# Shaping a minibinder against a Flavobacteriales PH domain-containing protein

The target is a PH domain-containing protein from Flavobacteriales: MKKDIFIPKVEDVAIAIVEEENQKKKEWMVYLLNMKNCSIKDTLVSSKGYGKINQKKKKTTFFSHYLDTLKSQSFKKIEMINESVFGLTNEFFLTYYIDGLIHDKKYIFLPESIIKENKTNIPMLNKKGIMIK

The starting minibinder is: GLSEEERRREKREEEEFERFAEWWLRVYKRVLSIAQFLIEENEEELRRSPKNAKETRKKIRELKKVVKRVKALIKQVKEELKEVRERLRGYQ

Here is the predicted structure of the unmutated complex.
């Protein structure tokens, strides 16, 4: 039996980009939210940005994070993100394991989608941001 | 033939399997690349600063387990892809 043909669905795990103010300094922070009722293990997140700004191709530095285990109904900070890249496509790749089975999802923040007018309440954080589930 | 509809169904199932296997291969290769990058990053951290060396060594050990596991899965999927593509040529 070819067990690897089944592709597990990623549910209840989200990436949120949150605007935070600290001592009048504006910054944007990326969070991973585990909204499941179980832990996710060996969690890897990576990101890249690409596209065109002023008709020139741009790419961001590739970032990766090993987040180990996120407990049920928890979250972790991933990285700060600079507004200068919001004009690009920003992709986040997530993998994690539940009971030895790998799960994978790509989260895509479209160009110019990370704006104050699009902010909503982010679960568990008591903060506002842009979230993809 | 006995079942032309059955042959068409089998071909579609093999094509679907090929697509899933290609997706798995892409996922595993990405995991491998990320895990290898993180191993190098943490090994550099050990060389620069011995503070938190125990935690950094643990992270490296866990990442090496991820690498070993995913390399085995890549090998298996590549073989399965070779086999399904050979079977699909038989439907031409």
């Amino acid at each position: 039996m070819k067990k690897d043909i089944f592709i597990p669905k990623v549910e209840d795990v989200a990436i949120a980009i949150v605007e935070e103010e600290n001592q009048k300094k504006k910054e944007w922070m990326v969070y991973l939210l585990n909204m499941k009722n179980c832990s996710i293990k060996d969690t890897l997140v990576s990101s890249k940005g690409y596209g065109k700004i002023n008709q020139k191709k741009k790419k961001t530095t590739f970032f990766s994070h090993y987040l180990d285990t996120l407990k049920s109904q928890s979250f972790k900070k991933i990285e700060m993100i600079n507004e200068s890249v919001f004009g690009l496509t920003n992709e986040f790749f997530l993998t994690y394991y539940i009971d030895g089975l790998i799960h994978d999802k790509k989260y895509i923040f479209l160009p110019e989608s990370i704006i104050k007018e699009n902010k909503t309440n982010i679960p568990m954080l008591n903060k506002k941001g842009i979230m993809i589930k | 033939g006995l079942s032309e509809e059955e042959r068409r169904r089998e071909k579609r199932e093999e094509e679907e399997f090929e697509r899933f296997a290609e997706w798995w291969l892409r996922v595993y290769k990405r995991v491998l690349s990320i895990a290898q990058f993180l191993i190098e990053e943490n090994e550099e951290e050990l060389r620069r600063s011995p503070k938190n060396a125990k935690e950094t060594r643990k992270k490296i050990r866990e990442l090496k387990k991820v690498v070993k596991r995913v390399k085995a899965l890549i090998k298996q999927v590549k073989e399965e892809l070779k086999e399904v593509r050979e079977r699909l040529r038989g439907y031409q």

Every structure and binding effect here is predicted by computer, and none is measured.

## The first helix and the target's strands

The binder's Trp23, on its first helix, rests against the target's Ile7 and Asp104. What does W23I do?

The variant is predicted to bind worse than its parent, the starting design. It finds no reliable placement, perhaps because isoleucine cannot span the surface that the indole covers.

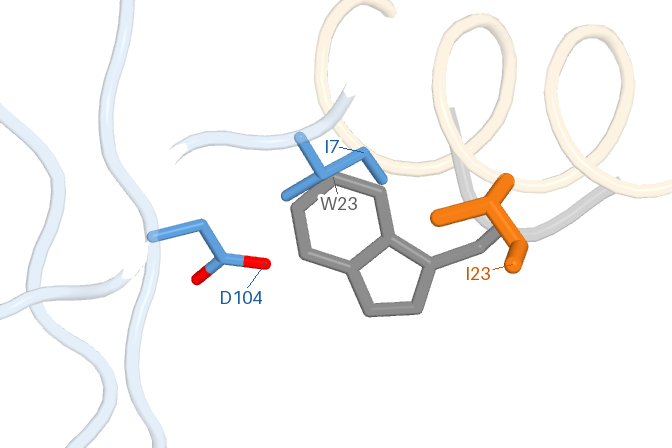
W23I beside target Ile7 and Asp104, with the old side chain gray, the new one orange and target residues blue. The close-ups each come from a single predicted structure, whose polar contacts are dashed; the text counts only contacts that most of the models share.

How does valine fare at the same spot, in W23V?

Predicted binding is far worse, again with no dependable pose. Valine is smaller still, which suggests that size matters here. Trp23 stays.

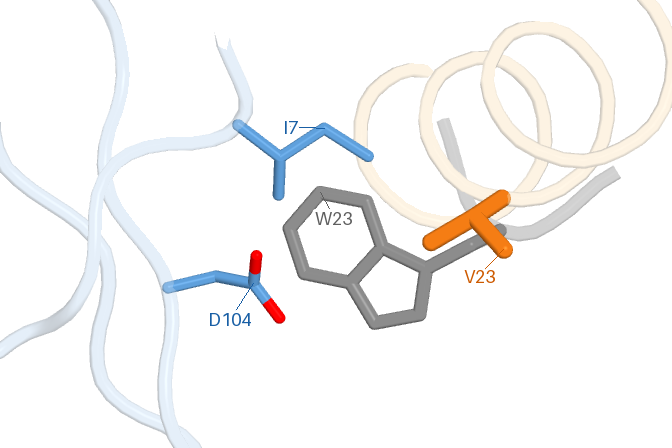
W23V beside target Ile7 and Asp104.

The binder's Phe37 only grazes Ser64 on a target strand. Does F37Y make a difference?

It is predicted to bind about as well as the parent and is not kept. Tyrosine grazes the same serine, apparently gaining nothing from its hydroxyl.

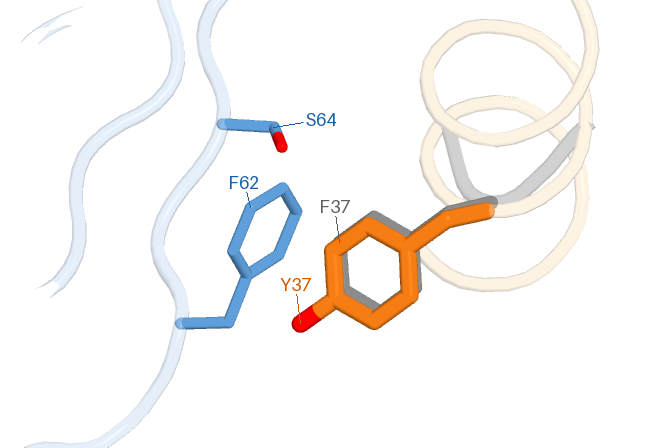
F37Y near target Phe62 and Ser64.

The binder's Val31 meets target Thr95, while Leu63, on the second helix, meets target Tyr66. What follows from V31T with L63F?

The pair is predicted to bind far worse, and its placement is uncertain. A hydroxyl in a greasy patch or an oversized ring could be responsible, but this round cannot separate them.

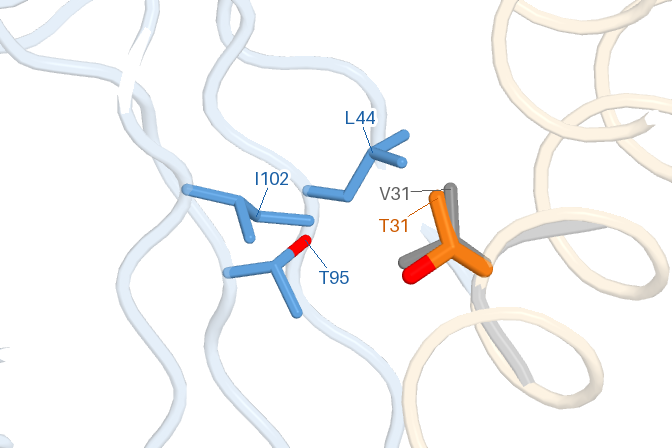
V31T laid onto the parent's pose, with target Leu44, Thr95 and Ile102.

Ala21, on the first helix, makes no lasting contact with the target. Does A21L matter?

It does: the design is predicted to bind far worse and has no trustworthy pose. The old contacts do not explain this, though leucine may lack room.

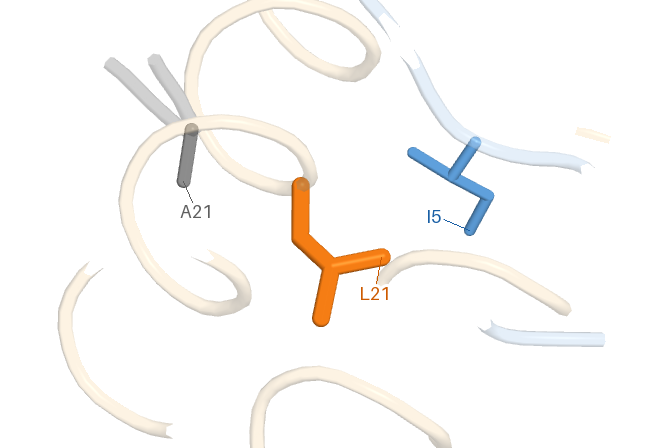
A21L near target Ile5.

The next round pairs V31I, at the contact with target Thr95, with E62K. The binder's Glu62 lies against target Tyr66 and close to target Asp42. What would you expect?

This design is predicted to bind far better and becomes the parent. Ile31 keeps Thr95 and also reaches target Ile102, while Lys62 keeps Tyr66 and forms a salt bridge with target Asp68. Fuller hydrophobic packing and a swap of repulsion for attraction may both contribute, in unknown shares.

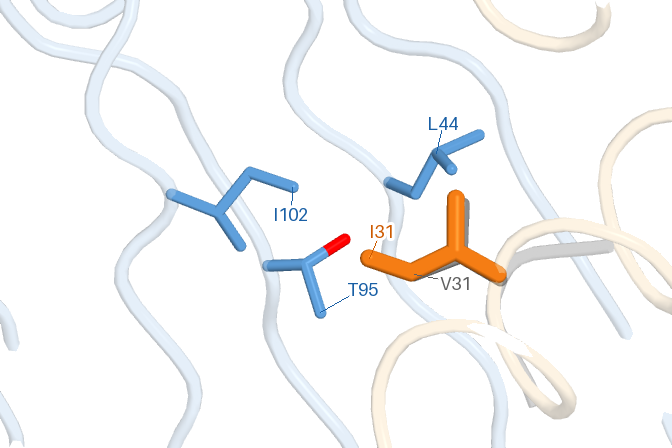
V31I among target Leu44, Thr95 and Ile102.

## The target's N-terminal loop and the neighbouring strands

In this parent, Phe17 lies on Lys3 and Ile5 of the target's loop, and Val27 touches target Asp104. What happens with F17K and V27E, both on the first helix?

Binding is predicted to be far worse, with no convincing placement. Losing an aromatic contact and setting an acid beside an aspartate are both plausible costs.

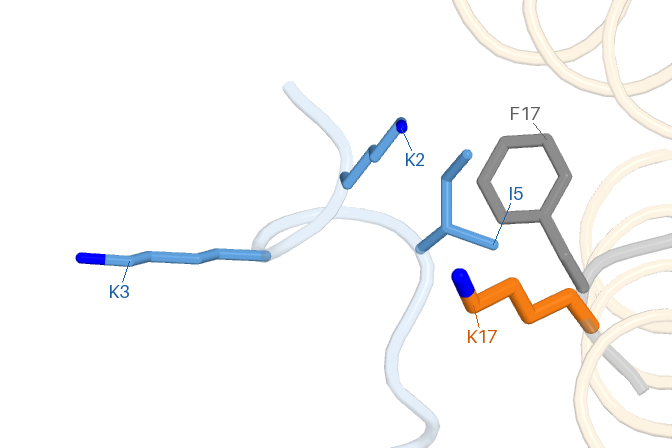
F17K near target Lys2, Lys3 and Ile5.

And V27L alone, at that contact with target Asp104?

It is predicted to bind worse. Leu27 adds target Phe93, but the binder's Trp24 loses target Ile102. The binder's Arg30 also trades its salt bridge with target Asp104 for one with Glu91, near the target's positive Lys48 and Lys106. The longer side chain seems to unsettle its neighbours.

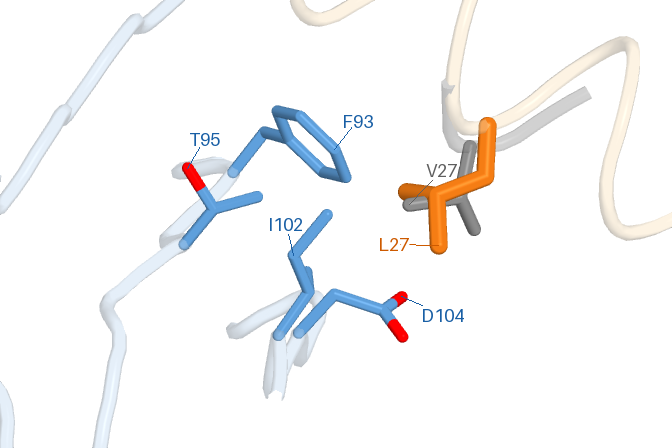
V27L among target Phe93, Thr95, Ile102 and Asp104.

The binder's Tyr28 touches target Ile102, its Leu38 covers target Ser64 and Tyr66, and its Lys62 holds target Tyr66 and Asp68. Where do Y28P, L38V and K62V lead?

Together they give a design predicted to bind far worse, without a reliable pose. Proline may disrupt the helix, and the valines shorten one contacting side chain and remove a paired charge.

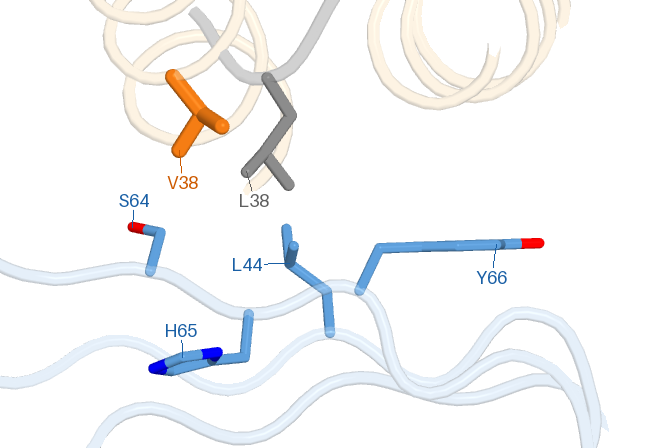
L38V near target Leu44, Ser64, His65 and Tyr66.

The binder's Ala21 still has no steady partner. How does A21L fare in a parent carrying Ile31 and Lys62?

Here it is predicted to bind worse. Leu21 gains no lasting target contact, so the contacts leave the loss unexplained.

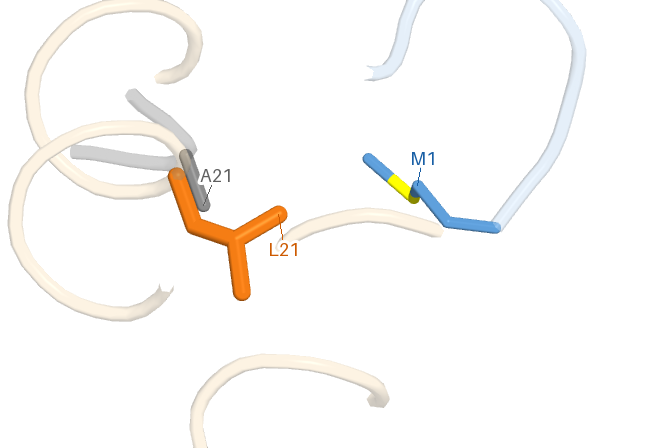
A21L with target Met1.

Now A21L comes with F17W and W24A. The binder's Phe17 touches target Lys3 and Ile5, and its Trp24 covers target Ile7, Pro8 and Ile102. Which way does this round go?

The trio is predicted to bind better, and all three changes enter the parent. Trp17 and Ala24 only brush the loop, but Leu21 now sits against target Ile5. The binder's Val27 and Tyr28 gain target Ile7 as Phe20 loses it, and its Val77 gains Ile5. Removing the bulky Trp24 may let the loop settle against leucine, which would explain why A21L alone does not help, though no variant isolates that effect.

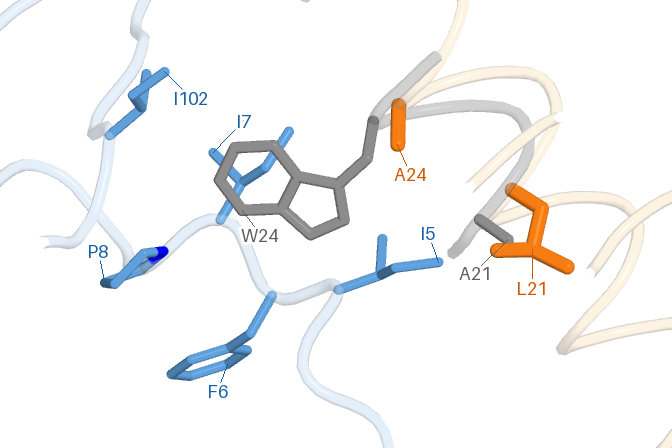
W24A and A21L with target Ile5, Phe6, Ile7, Pro8 and Ile102.

The binder's Phe20 rests on target Ile5 and its Leu63 on target Tyr66, while Glu83, on the second helix, has no steady partner. What comes of F20Y, L63F and E83W?

The result is predicted to bind far worse. Tyr20 hydrogen-bonds to the backbone of target Ile7, Phe63 keeps Tyr66, and Trp83 finds no partner. The binder's Lys62 gains a salt bridge to target Asp42 but loses Tyr66, and its Leu38 loses target Ser64 and Tyr66. Phe63 may crowd these neighbours away, which fits the earlier L63F round, although it is never tested alone.

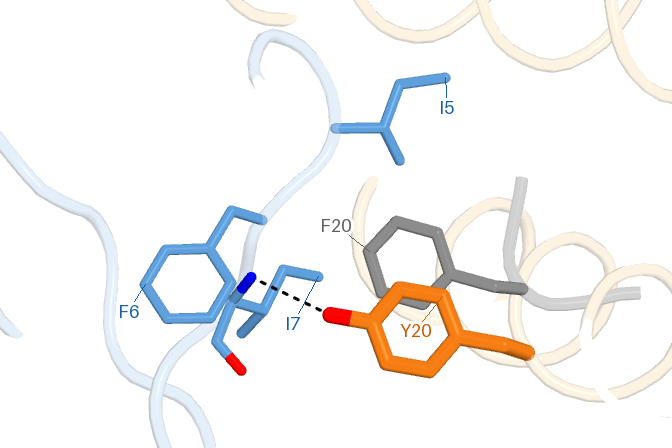
F20Y beside target Ile5, Phe6 and Ile7.

## The flanks of the interface

Arg30, on the first helix, lies on target Phe93 and forms a salt bridge with target Asp104. What if R30E reverses its charge while L63V trims the side chain facing target Tyr66?

Predicted binding is worse. Glu30 keeps Phe93 and pairs with target Lys106, but sits near the target's like-charged Glu91. Val63 keeps Tyr66, and nearby packing shifts, with the binder's Ile34 leaving target Leu44 for Phe93. The lost bridge to Asp104 may be part of the cost.

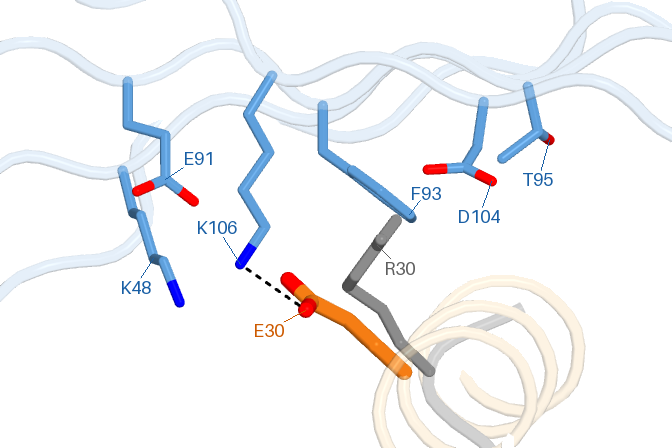
R30E among target Lys48, Glu91, Phe93, Thr95, Asp104 and Lys106.

The binder's Ala24 just brushes target Ile5 and Ile7, as its Phe37 does target Ser64. How much do A24E and F37V matter?

The design is predicted to bind worse, and its pose shifts. Glu24 grazes target Ile102, and Val37 has no steady contact. The binder's Phe20 and Trp23 gain contacts, but its Leu21, Val27 and Tyr28 lose their hold on the loop. A charge beside that hydrophobic stretch may drive the move.

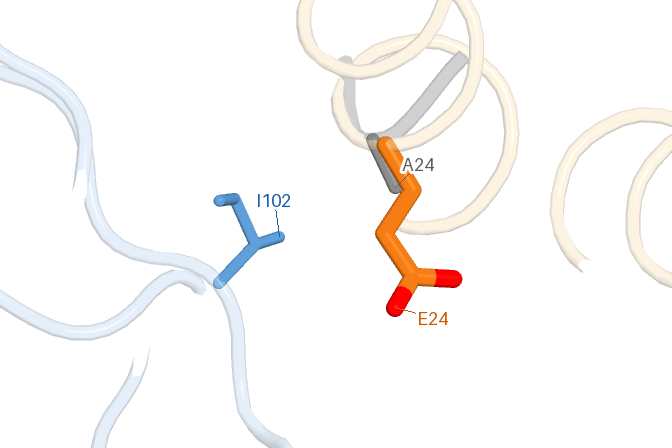
A24E near target Ile102, with the old binder laid onto the new pose.

On the second helix, Arg69 forms a salt bridge with target Asp42 and leans on target Tyr97. What does R69N bring?

This change is predicted to improve binding and is carried forward. Asn69 both touches Tyr97 and hydrogen-bonds to it. The binder's Val66 also reaches that ring, and its Phe37 settles onto target Ser64. The compact amide probably allows a closer fit that outweighs the salt bridge.

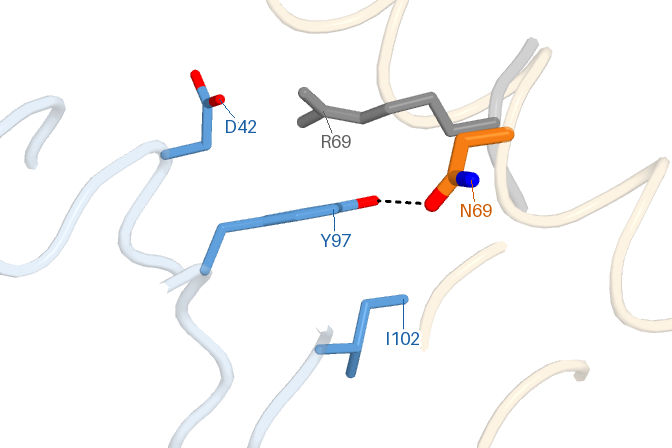
R69N with target Asp42, Tyr97 and Ile102.

The binder's Arg30 still holds target Phe93 and Asp104. What about R30A on its own?

The variant is predicted to bind worse than the parent. Ala30 retains Phe93 and the binder's Ile34 joins it there, but the salt bridge is gone. Since V27L and R30E also break that bridge, it is likely to be useful.

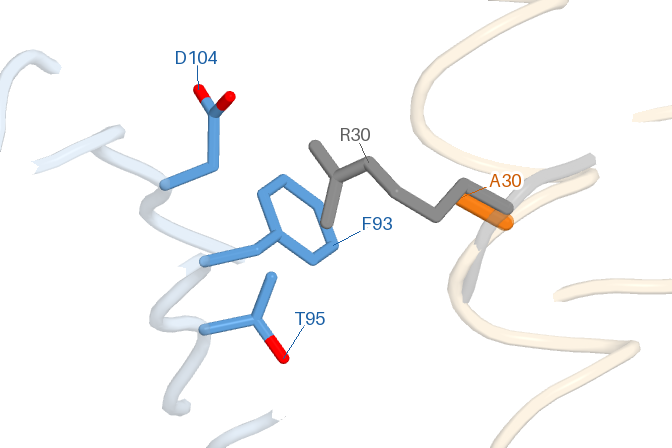
R30A near target Phe93, Thr95 and Asp104.

Glu79, on the second helix, forms a salt bridge with target Lys3. How does E79I compare?

Predicted binding is essentially unchanged, and the parent stays. Ile79 has no lasting target contact, so this bridge, perhaps exposed to water, seems to contribute little.

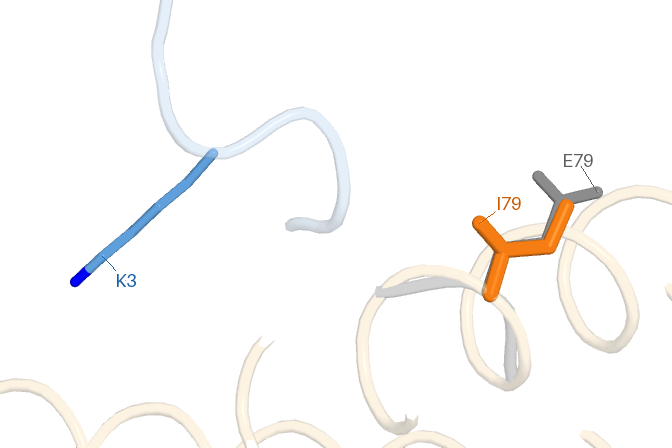
E79I near target Lys3.

## The whole interface

The best design carries F17W, A21L, W24A, V31I, E62K and R69N, and is predicted to bind far better than the start.

Its sequence is: GLSEEERRREKREEEEWERFLEWALRVYKRILSIAQFLIEENEEELRRSPKNAKETRKKIRKLKKVVKNVKALIKQVKEELKEVRERLRGYQ

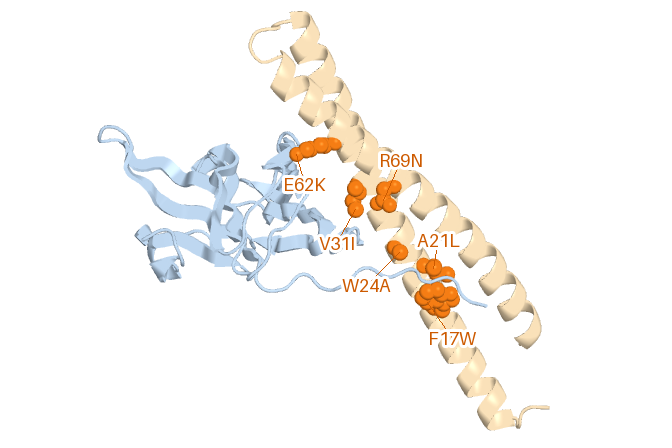
The final complex, with the target pale blue, the binder pale orange and side chains that differ from the start as orange spheres.

So what does this target want? Along its N-terminal loop, the predictions favor hydrophobic cover for Ile5 and Ile7, supplied by the binder's Phe20, Leu21, Trp23, Val27, Tyr28 and Val77. Position 23 prefers its large ring and position 27 its compact valine. Leucine at 21 is favored only in the company of Ala24 and Trp17.

Across the target's strands, the favored binder sets Ile31 against Thr95 and Ile102, Ile34 against Leu44, and Leu38 and Leu63 around Tyr66. Its polar side chains have specific target partners: Arg30 pairs with Asp104, Lys62 with Asp68, and Asn69 with Tyr97.

The predictions argue against shrinking binder position 23, enlarging 27 or removing the positive charge at 30. Less certainly, because these changes come in groups, they disfavor acids at 24, 27 and 62, proline at 28, threonine at 31 and phenylalanine at 63. They favor a new contact mainly when the neighbouring side chains can keep theirs or find good replacements.